The target is the sulfur reduction protein DsrE.

Target sequence: MTKQLVIKVTAGADAPERCSQAFTVAAVAVASGVEVSLWLTGESSWFALPGRAAEFELPHAAPLPELIDAILTGGRVTLCTQCAARRDITEDDVVEGVRIAGAQVFVREIMGEGVQALVY

Starting antibody Fv, numbered sequentially along each chain: VH: QVQLQQSGPRLVRPSQTLSLTCAISGDSINKILVVWSWIRQSPSRGLEWLGRTILINRWKNDYAVSVKSRITVNPDTSRNQFTLQLNSVTPEDTALYYCARADLLSNKNVFGYWGQGTLVTVSS VL: QSALTQPASVSGSPGQSITISCTGTSSDIGSYNYVTWYQQHPDKAPKVLLYYVSLRASGVSSRFSGSKSGNTASLTISGLQAEDQADYHCSSYAGRGQYVFGGGTKLTVL

Backbone model:
Amino acid sequence: MTKQLVIKVTAGADAPERCSQAFTVAAVAVASGVEVSLWLTGESSWFALPGRAAEFELPHAAPLPELIDAILTGGRVTLCTQCAARRDITEDDVVEGVRIAGAQVFVREIMGEGVQALVY
Amino acid sequence: QVQLQQSGPRLVRPSQTLSLTCAISGDSINKILVVWSWIRQSPSRGLEWLGRTILINRWKNDYAVSVKSRITVNPDTSRNQFTLQLNSVTPEDTALYYCARADLLSNKNVFGYWGQGTLVTVSS
Amino acid sequence: QSALTQPASVSGSPGQSITISCTGTSSDIGSYNYVTWYQQHPDKAPKVLLYYVSLRASGVSSRFSGSKSGNTASLTISGLQAEDQADYHCSSYAGRGQYVFGGGTKLTVL
């Protein structure tokens, strides 16, 4: 039986260690066969755009672009609707495989039977 | 400690396939998010990254544009090794070939472990 | 041809400082801080000298330092010693699982 993990990351460059931990945990979970749904909110919203994850800097951390690519390979990445609108990001702007969806979808995901949820 | 031991032929004729093996000791190829790469070195071009295989939820390969139509990198989990196949070789493929390991989850994310190198000559 | 441009050779006398440049593009060095310098002595595999632009690998002397500005990374060796005579290679992550290397620089200690 496949386990489900929903992760919301609320930090980006504004809190680099918290941001990096969210993406690292998500990537390791995907690589471990967990069904992962990653939600980008707050300053992590920028990483939904091509090239923007490359701007993230944290010494000794795994490369954020590689972590995102790993997560997209085996999981789902969602950009928060309001976070996108606030930053003038549209569906045409985001990296292939990223969807835009709102809080109602997030709540539905985390209330699923046997789902675990983490917020960073 | 992690060691990478290479094997394979030193002479390959033009148009044939170059095949090399990198055996791993002190580590397992079945580690997630570890990069297993092939890199070659020639006097005219220096070091050149050729390709990698990496275990995520499945094995994923990435290849340099210059060789991607001719290259395959394969993990062999039962023998704890990985291989390079480079098809349709020409004399320009003559080089010293290295295998190398990097760990995406380590704080270094660099090729910290290299094989001993295998000089492959492509000639008639 | 190499994706990153290094001088083919540099030289210096013992005790001097020298700098080796490594110039890439906005798609590699300009975008990523995953820049690595390798030292290679004859008949040996490359060894990591610096990583993440400026961090020294274990056991590497503080005489080795690194920096980056725009699309160019630099390796500086101060207090040059005879054993520093070697080839020096830069590399960078280039996105989407790609890596690029420079053509290498031969350092001669006079």

All structures and binding outcomes described here are computed predictions, not measurements.

The first mutation, N to P at position H:107 in CDR-H3, is predicted to strongly favor binding to the target (H: and L: mark the binder's heavy and light chains; target residues have no prefix). Both side chains rest against target H60. Nearby, H:N109 exchanges its contact with P63 for a hydrogen bond to the backbone of A61, while L:L55 loses contact with H60. Proline restricts the backbone, so it may hold CDR-H3 in a shape that suits this target loop. The mutant becomes the working design.

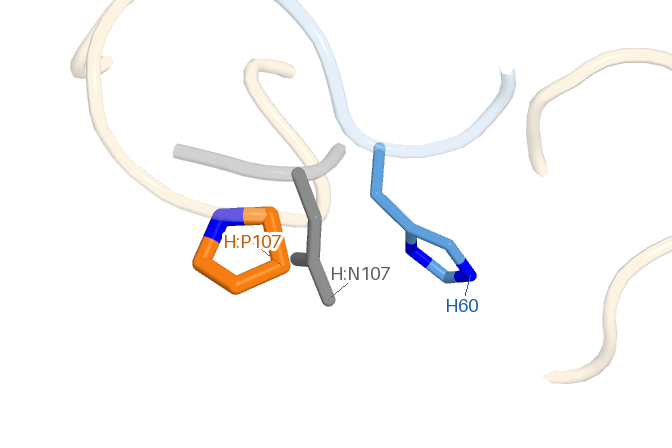
N to P at position H:107 beside target H60, with the old side chain in gray, the new one in orange and the target in blue. Dashes in these pictures mark polar contacts in a single prediction; the text follows the consensus of the predictions, so the two can differ.

The form with L to I at position H:104 is expected to grip the target far less tightly. This CDR-H3 residue still lies against E66, but H:N109 and L:Y34 lose their hydrogen bonds to the A61 backbone, and H:I32 leaves V28. New contacts of H:N109 with P63 and L:Y32 with P65 apparently do not compensate. Isoleucine branches closer to the backbone than leucine does, which may displace its neighbours. Leucine is kept.

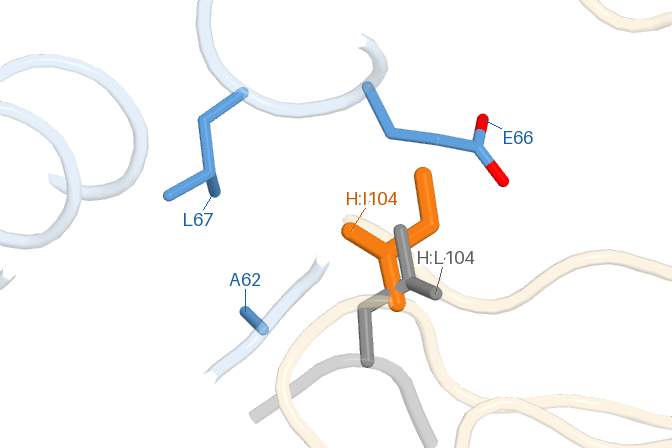
L to I at position H:104, with target A62, E66 and L67.

On this prediction, L to V at position H:104 would make binding much weaker. Valine also keeps the contact with E66 and brings the same new contacts with P63 and P65. H:I32 again leaves V28, and L:Y34 loses its hydrogen bonds to the backbone of both A61 and A62. Since valine and isoleucine are both β-branched, the shared result suggests that shape matters here as well as hydrophobicity. The working design is unchanged.

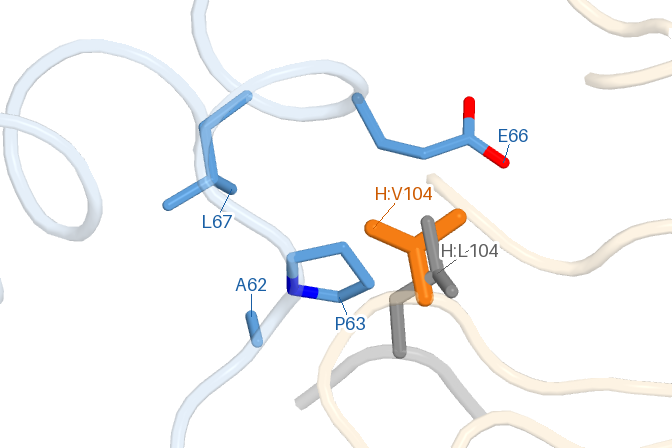
L to V at position H:104, with target A62, P63, E66 and L67.

The variant with N to S at position H:109, modelled in complex with the target, is seemingly a much weaker binder. Asparagine at this CDR-H3 site hydrogen-bonds to the A61 backbone, whereas serine only lies against P63. L:Y34 also loses its bonds to A61 and A62 and its packing against A62. Serine is probably too short to replace the amide, whose bond may help position the target loop for the light chain. Asparagine stays.

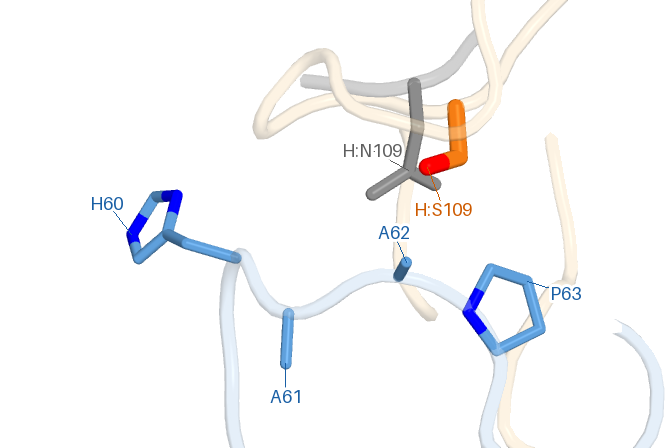
N to S at position H:109, with target H60, A61, A62 and P63.

Introducing L to F at position H:104 gives a decline in predicted binding. The ring reaches beyond E66 to L67 and A70, but H:I32 and H:L105 lose V28, and H:L33 loses A27. The larger side chain may gain its hold on one target helix by levering the binder away from the other. Leucine is again retained.

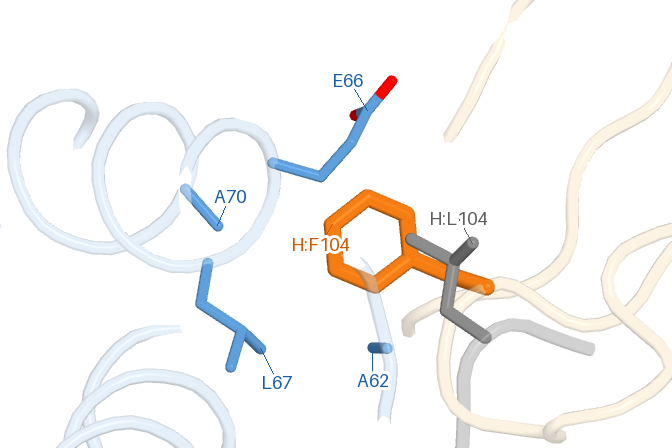
L to F at position H:104, with target A62, E66, L67 and A70.

Mutating I to L at position H:32, within CDR-H1, strongly disfavors computed binding. Isoleucine sits against V28 and A31, a small hydrophobic patch on a target helix. The mutant cannot be placed on the target with confidence, so there are no new contacts to explain the result. The patch may require the particular shape of isoleucine, which the working design keeps.

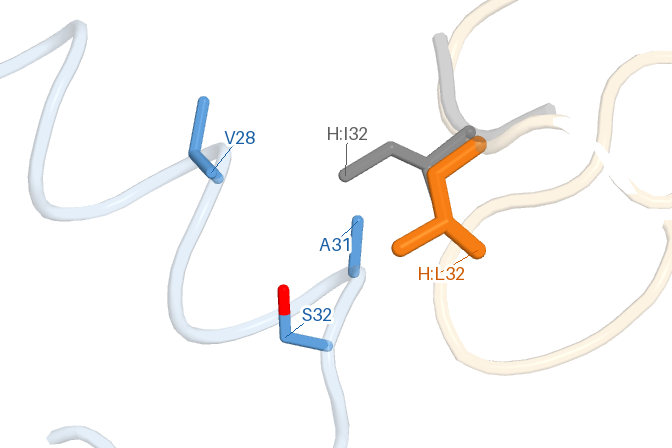
I to L at position H:32, with target V28, A31 and S32.

The form combining Y to F at position L:32 with R to K at position L:96 is predicted to grip the target much more tightly. In CDR-L1, phenylalanine meets A54 just as tyrosine does, and in CDR-L3, lysine only grazes D69, as does arginine. The contacts therefore do not explain the gain. Removing a hydroxyl beside a nonpolar alanine could help, but neither mutation is tested alone. Both are carried forward.

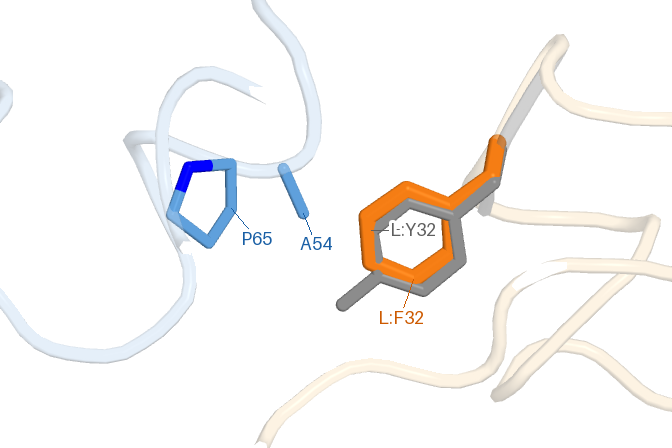
Y to F at position L:32, with target A54 and P65.

In this new background, the prediction is that N to S at position H:109 would make binding much weaker. The hydrogen bond to the A61 backbone again gives way to contact with P63. This time L:Y99 replaces L:Y93 as a hydrogen-bond partner of E66, and H:N57 loses V30. Because the secondary changes differ between the two serine mutants, the missing bond to A61 is the likeliest common cause. The mutation is discarded.

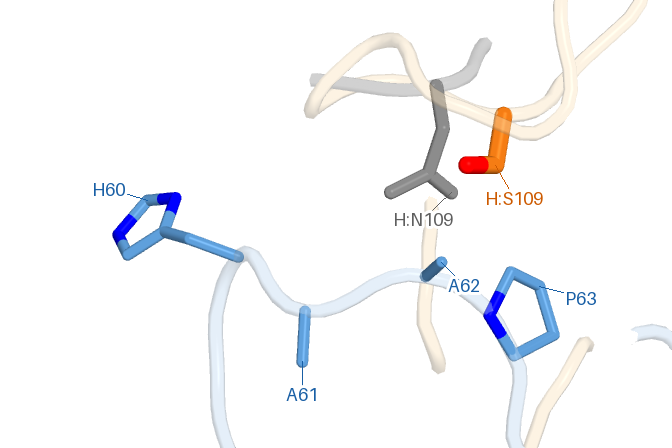
N to S at position H:109, beside the target loop from H60 to P63.

Modelled with the target, the variant carrying R to Y at position H:58 and S to T at position H:106 appears to be a far weaker binder. Tyrosine takes over the contact of arginine with T73 in CDR-H2, and threonine, like serine, only brushes H60 from CDR-H3. Elsewhere, H:N57 loses V30, and L:Y34 loses both its packing and its backbone hydrogen bond at A62. Either the new ring or the added branch could disturb these contacts, and their effects cannot be separated. Neither is kept.

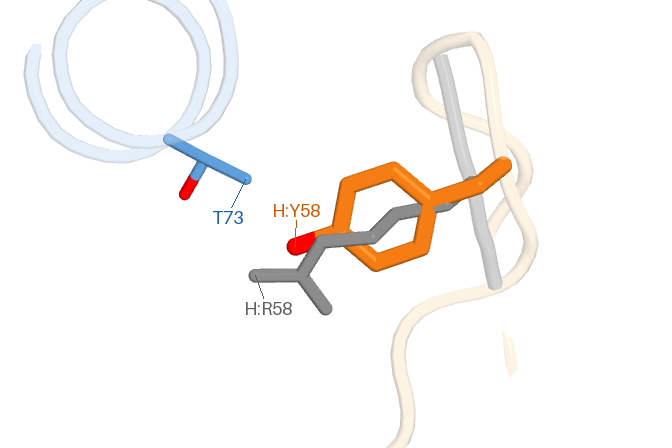
R to Y at position H:58, with target T73.

Introduce A to K at position H:102, and the result is a steep decline in predicted binding. Alanine at this CDR-H3 site has no lasting contact with the target, while lysine forms a salt bridge with E66. H:N57 gains a backbone hydrogen bond with A31, H:N109 meets P63 and L:F32 meets P65. However, H:N57 leaves V30, H:R58 leaves T73 and L:Y34 loses its bond to A61. E66 already pairs with H:R52, so a second positive charge may add too little to pay for burying a long, charged side chain. Alanine is retained.

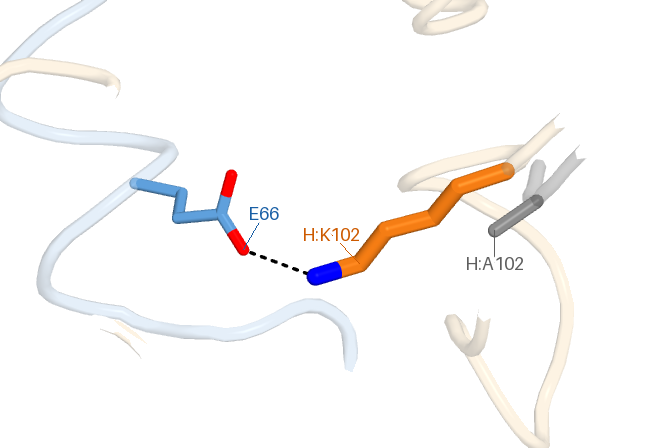
A to K at position H:102, with target E66.

Mutating Y to H at position L:93, within CDR-L3, is computed to favor binding. Histidine keeps the packing against P63 and E66 but gives up the hydrogen bond that tyrosine makes to E66. In return, L:F32 reaches P65, L:N33 settles against E57, and the framework residue L:Y51 hydrogen-bonds to H60. The smaller ring may let the light chain sit more closely along the target loop. This mutant becomes the working design.

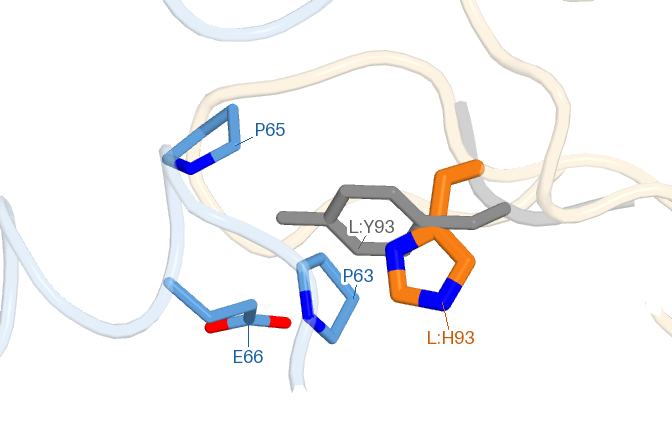
Y to H at position L:93, with target P63, P65 and E66.

The form with Y to L at position L:52 is expected to hold the target far less tightly. This CDR-L2 tyrosine hydrogen-bonds to the backbone of target L58 and lies across L58 and P59. Leucine has no hydroxyl to make that bond, and its contacts shift to P59 and H60. Although the H:P107 backbone gains a bond to H60, L:Y51 loses its hold on that residue and L:Y34 loses its bond to A62. The tyrosine appears to anchor this end of the target loop, and it stays.

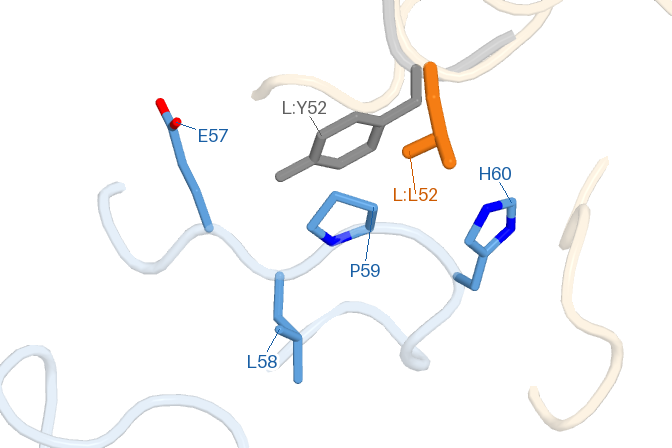
Y to L at position L:52, with target E57, L58, P59 and H60.

As predicted here, P to N at position H:107 together with H to Y at position L:93 would make binding much weaker. Both restore starting residues. Tyrosine regains its hydrogen bond to E66 but leaves P63, while asparagine still touches H60. The bonds from H:N109 to A61 and from L:Y51 to H60 disappear, as does the contact of L:L55 with H60. The loss is consistent with undoing two separately favorable mutations, and the working design keeps both proline and histidine.

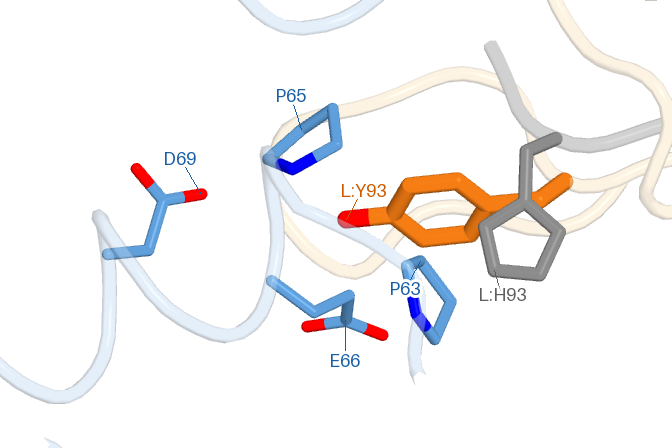
H to Y at position L:93, with target P63, P65, E66 and D69.

The variant with P to D at position H:107 is seemingly a weaker binder in the modelled complex. Packing against H60 is replaced by a hydrogen bond from the aspartate backbone, and H:N109 gains contact with P63. Meanwhile, L:Y51 loses its bond to H60 and L:L55 no longer touches it. One new polar contact seems a poor exchange for enclosing this histidine on several sides. Proline remains.

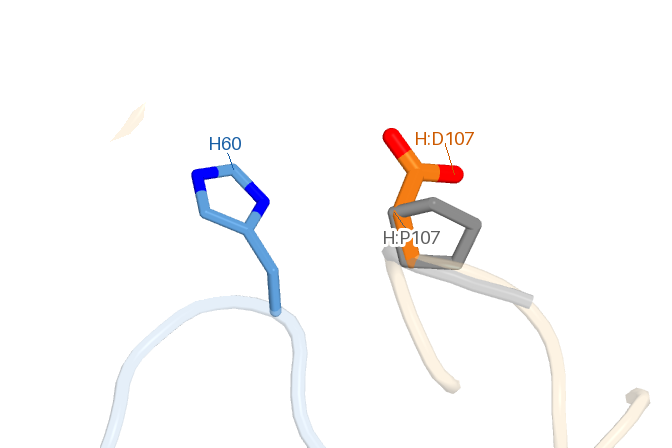
P to D at position H:107, with target H60.

Introducing H to Y at position L:93 along with Y to W at position L:99 brings a decline in computed binding. Tyrosine at L:93 keeps the packing against P63 and E66 and restores the hydrogen bond to E66. At L:99, also in CDR-L3, a marginal contact with E66 disappears, while elsewhere H:K60 gains a salt bridge with D69. These mostly added contacts do not account for the decline. It agrees with the earlier preference for histidine, but the role of tryptophan is unresolved. Neither mutation is adopted.

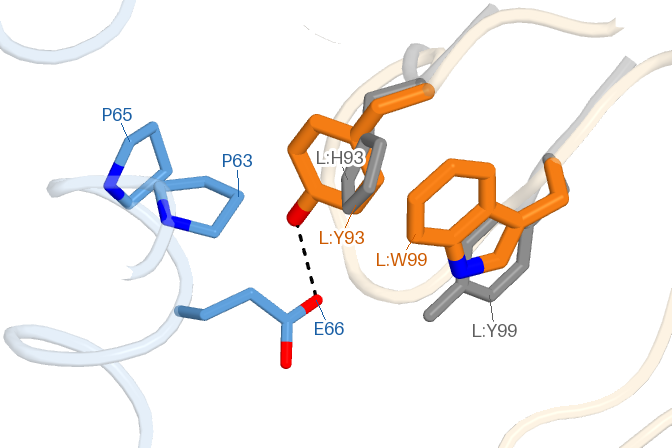
H to Y at position L:93 and Y to W at position L:99, with target P63, P65 and E66.

On its own, P to N at position H:107 is predicted to disfavor binding. Asparagine still rests against H60 and adds a hydrogen bond to it through its backbone. Yet L:Y51 loses its bond to H60, L:L55 loses its contact there, and H:L33 leaves A27. Since both asparagine and aspartate fall short despite an added bond, the advantage of proline plausibly lies in its rigidity. The mutation is set aside.

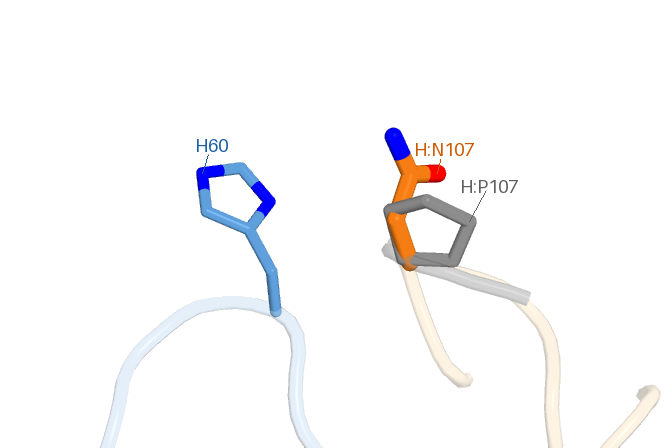
P to N at position H:107, with target H60.

The best design overall carries N to P at position H:107, Y to F at position L:32, Y to H at position L:93 and R to K at position L:96. It is predicted to bind far better than the starting antibody, and its interface is modelled with confidence.

Final sequence: VH: QVQLQQSGPRLVRPSQTLSLTCAISGDSINKILVVWSWIRQSPSRGLEWLGRTILINRWKNDYAVSVKSRITVNPDTSRNQFTLQLNSVTPEDTALYYCARADLLSPKNVFGYWGQGTLVTVSS VL: QSALTQPASVSGSPGQSITISCTGTSSDIGSFNYVTWYQQHPDKAPKVLLYYVSLRASGVSSRFSGSKSGNTASLTISGLQAEDQADYHCSSHAGKGQYVFGGGTKLTVL

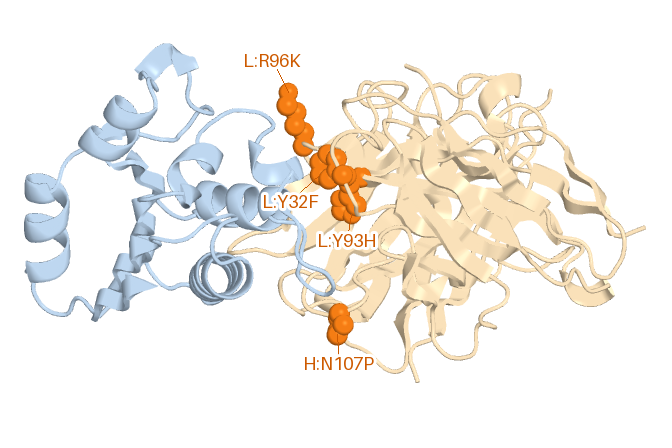
The whole final complex, with the target in pale blue, the binder in pale orange and the side chains that differ from the start as orange spheres.

Taken together, the predictions favor a binder that holds the target loop from E57 to P63 while staying seated on the adjacent helices. Along the loop, they favor a rigid proline at H:107 against H60, an asparagine at H:109 to reach the A61 backbone, and a tyrosine at L:52 to bond to the L58 backbone. L:N33, L:Y34 and L:Y51 supply further hydrogen bonds. Histidine is preferred to tyrosine at L:93, and phenylalanine at L:32 with lysine at L:96 is favored as a pair. On the helices, H:I32, H:L33 and H:L105 cover the nonpolar patch of A27, V28 and A31 with aliphatic side chains, while E66 takes a salt bridge from H:R52 and packing from leucine at H:104.

The predictions argue against β-branched residues or phenylalanine at H:104, leucine at H:32 or L:52, serine at H:109, asparagine or aspartate at H:107, lysine at H:102, and tyrosine at H:58 combined with threonine at H:106. They also give no support to pursuing extra polar bonds to E66, and favor instead preserving the fit along the target loop and across both helices.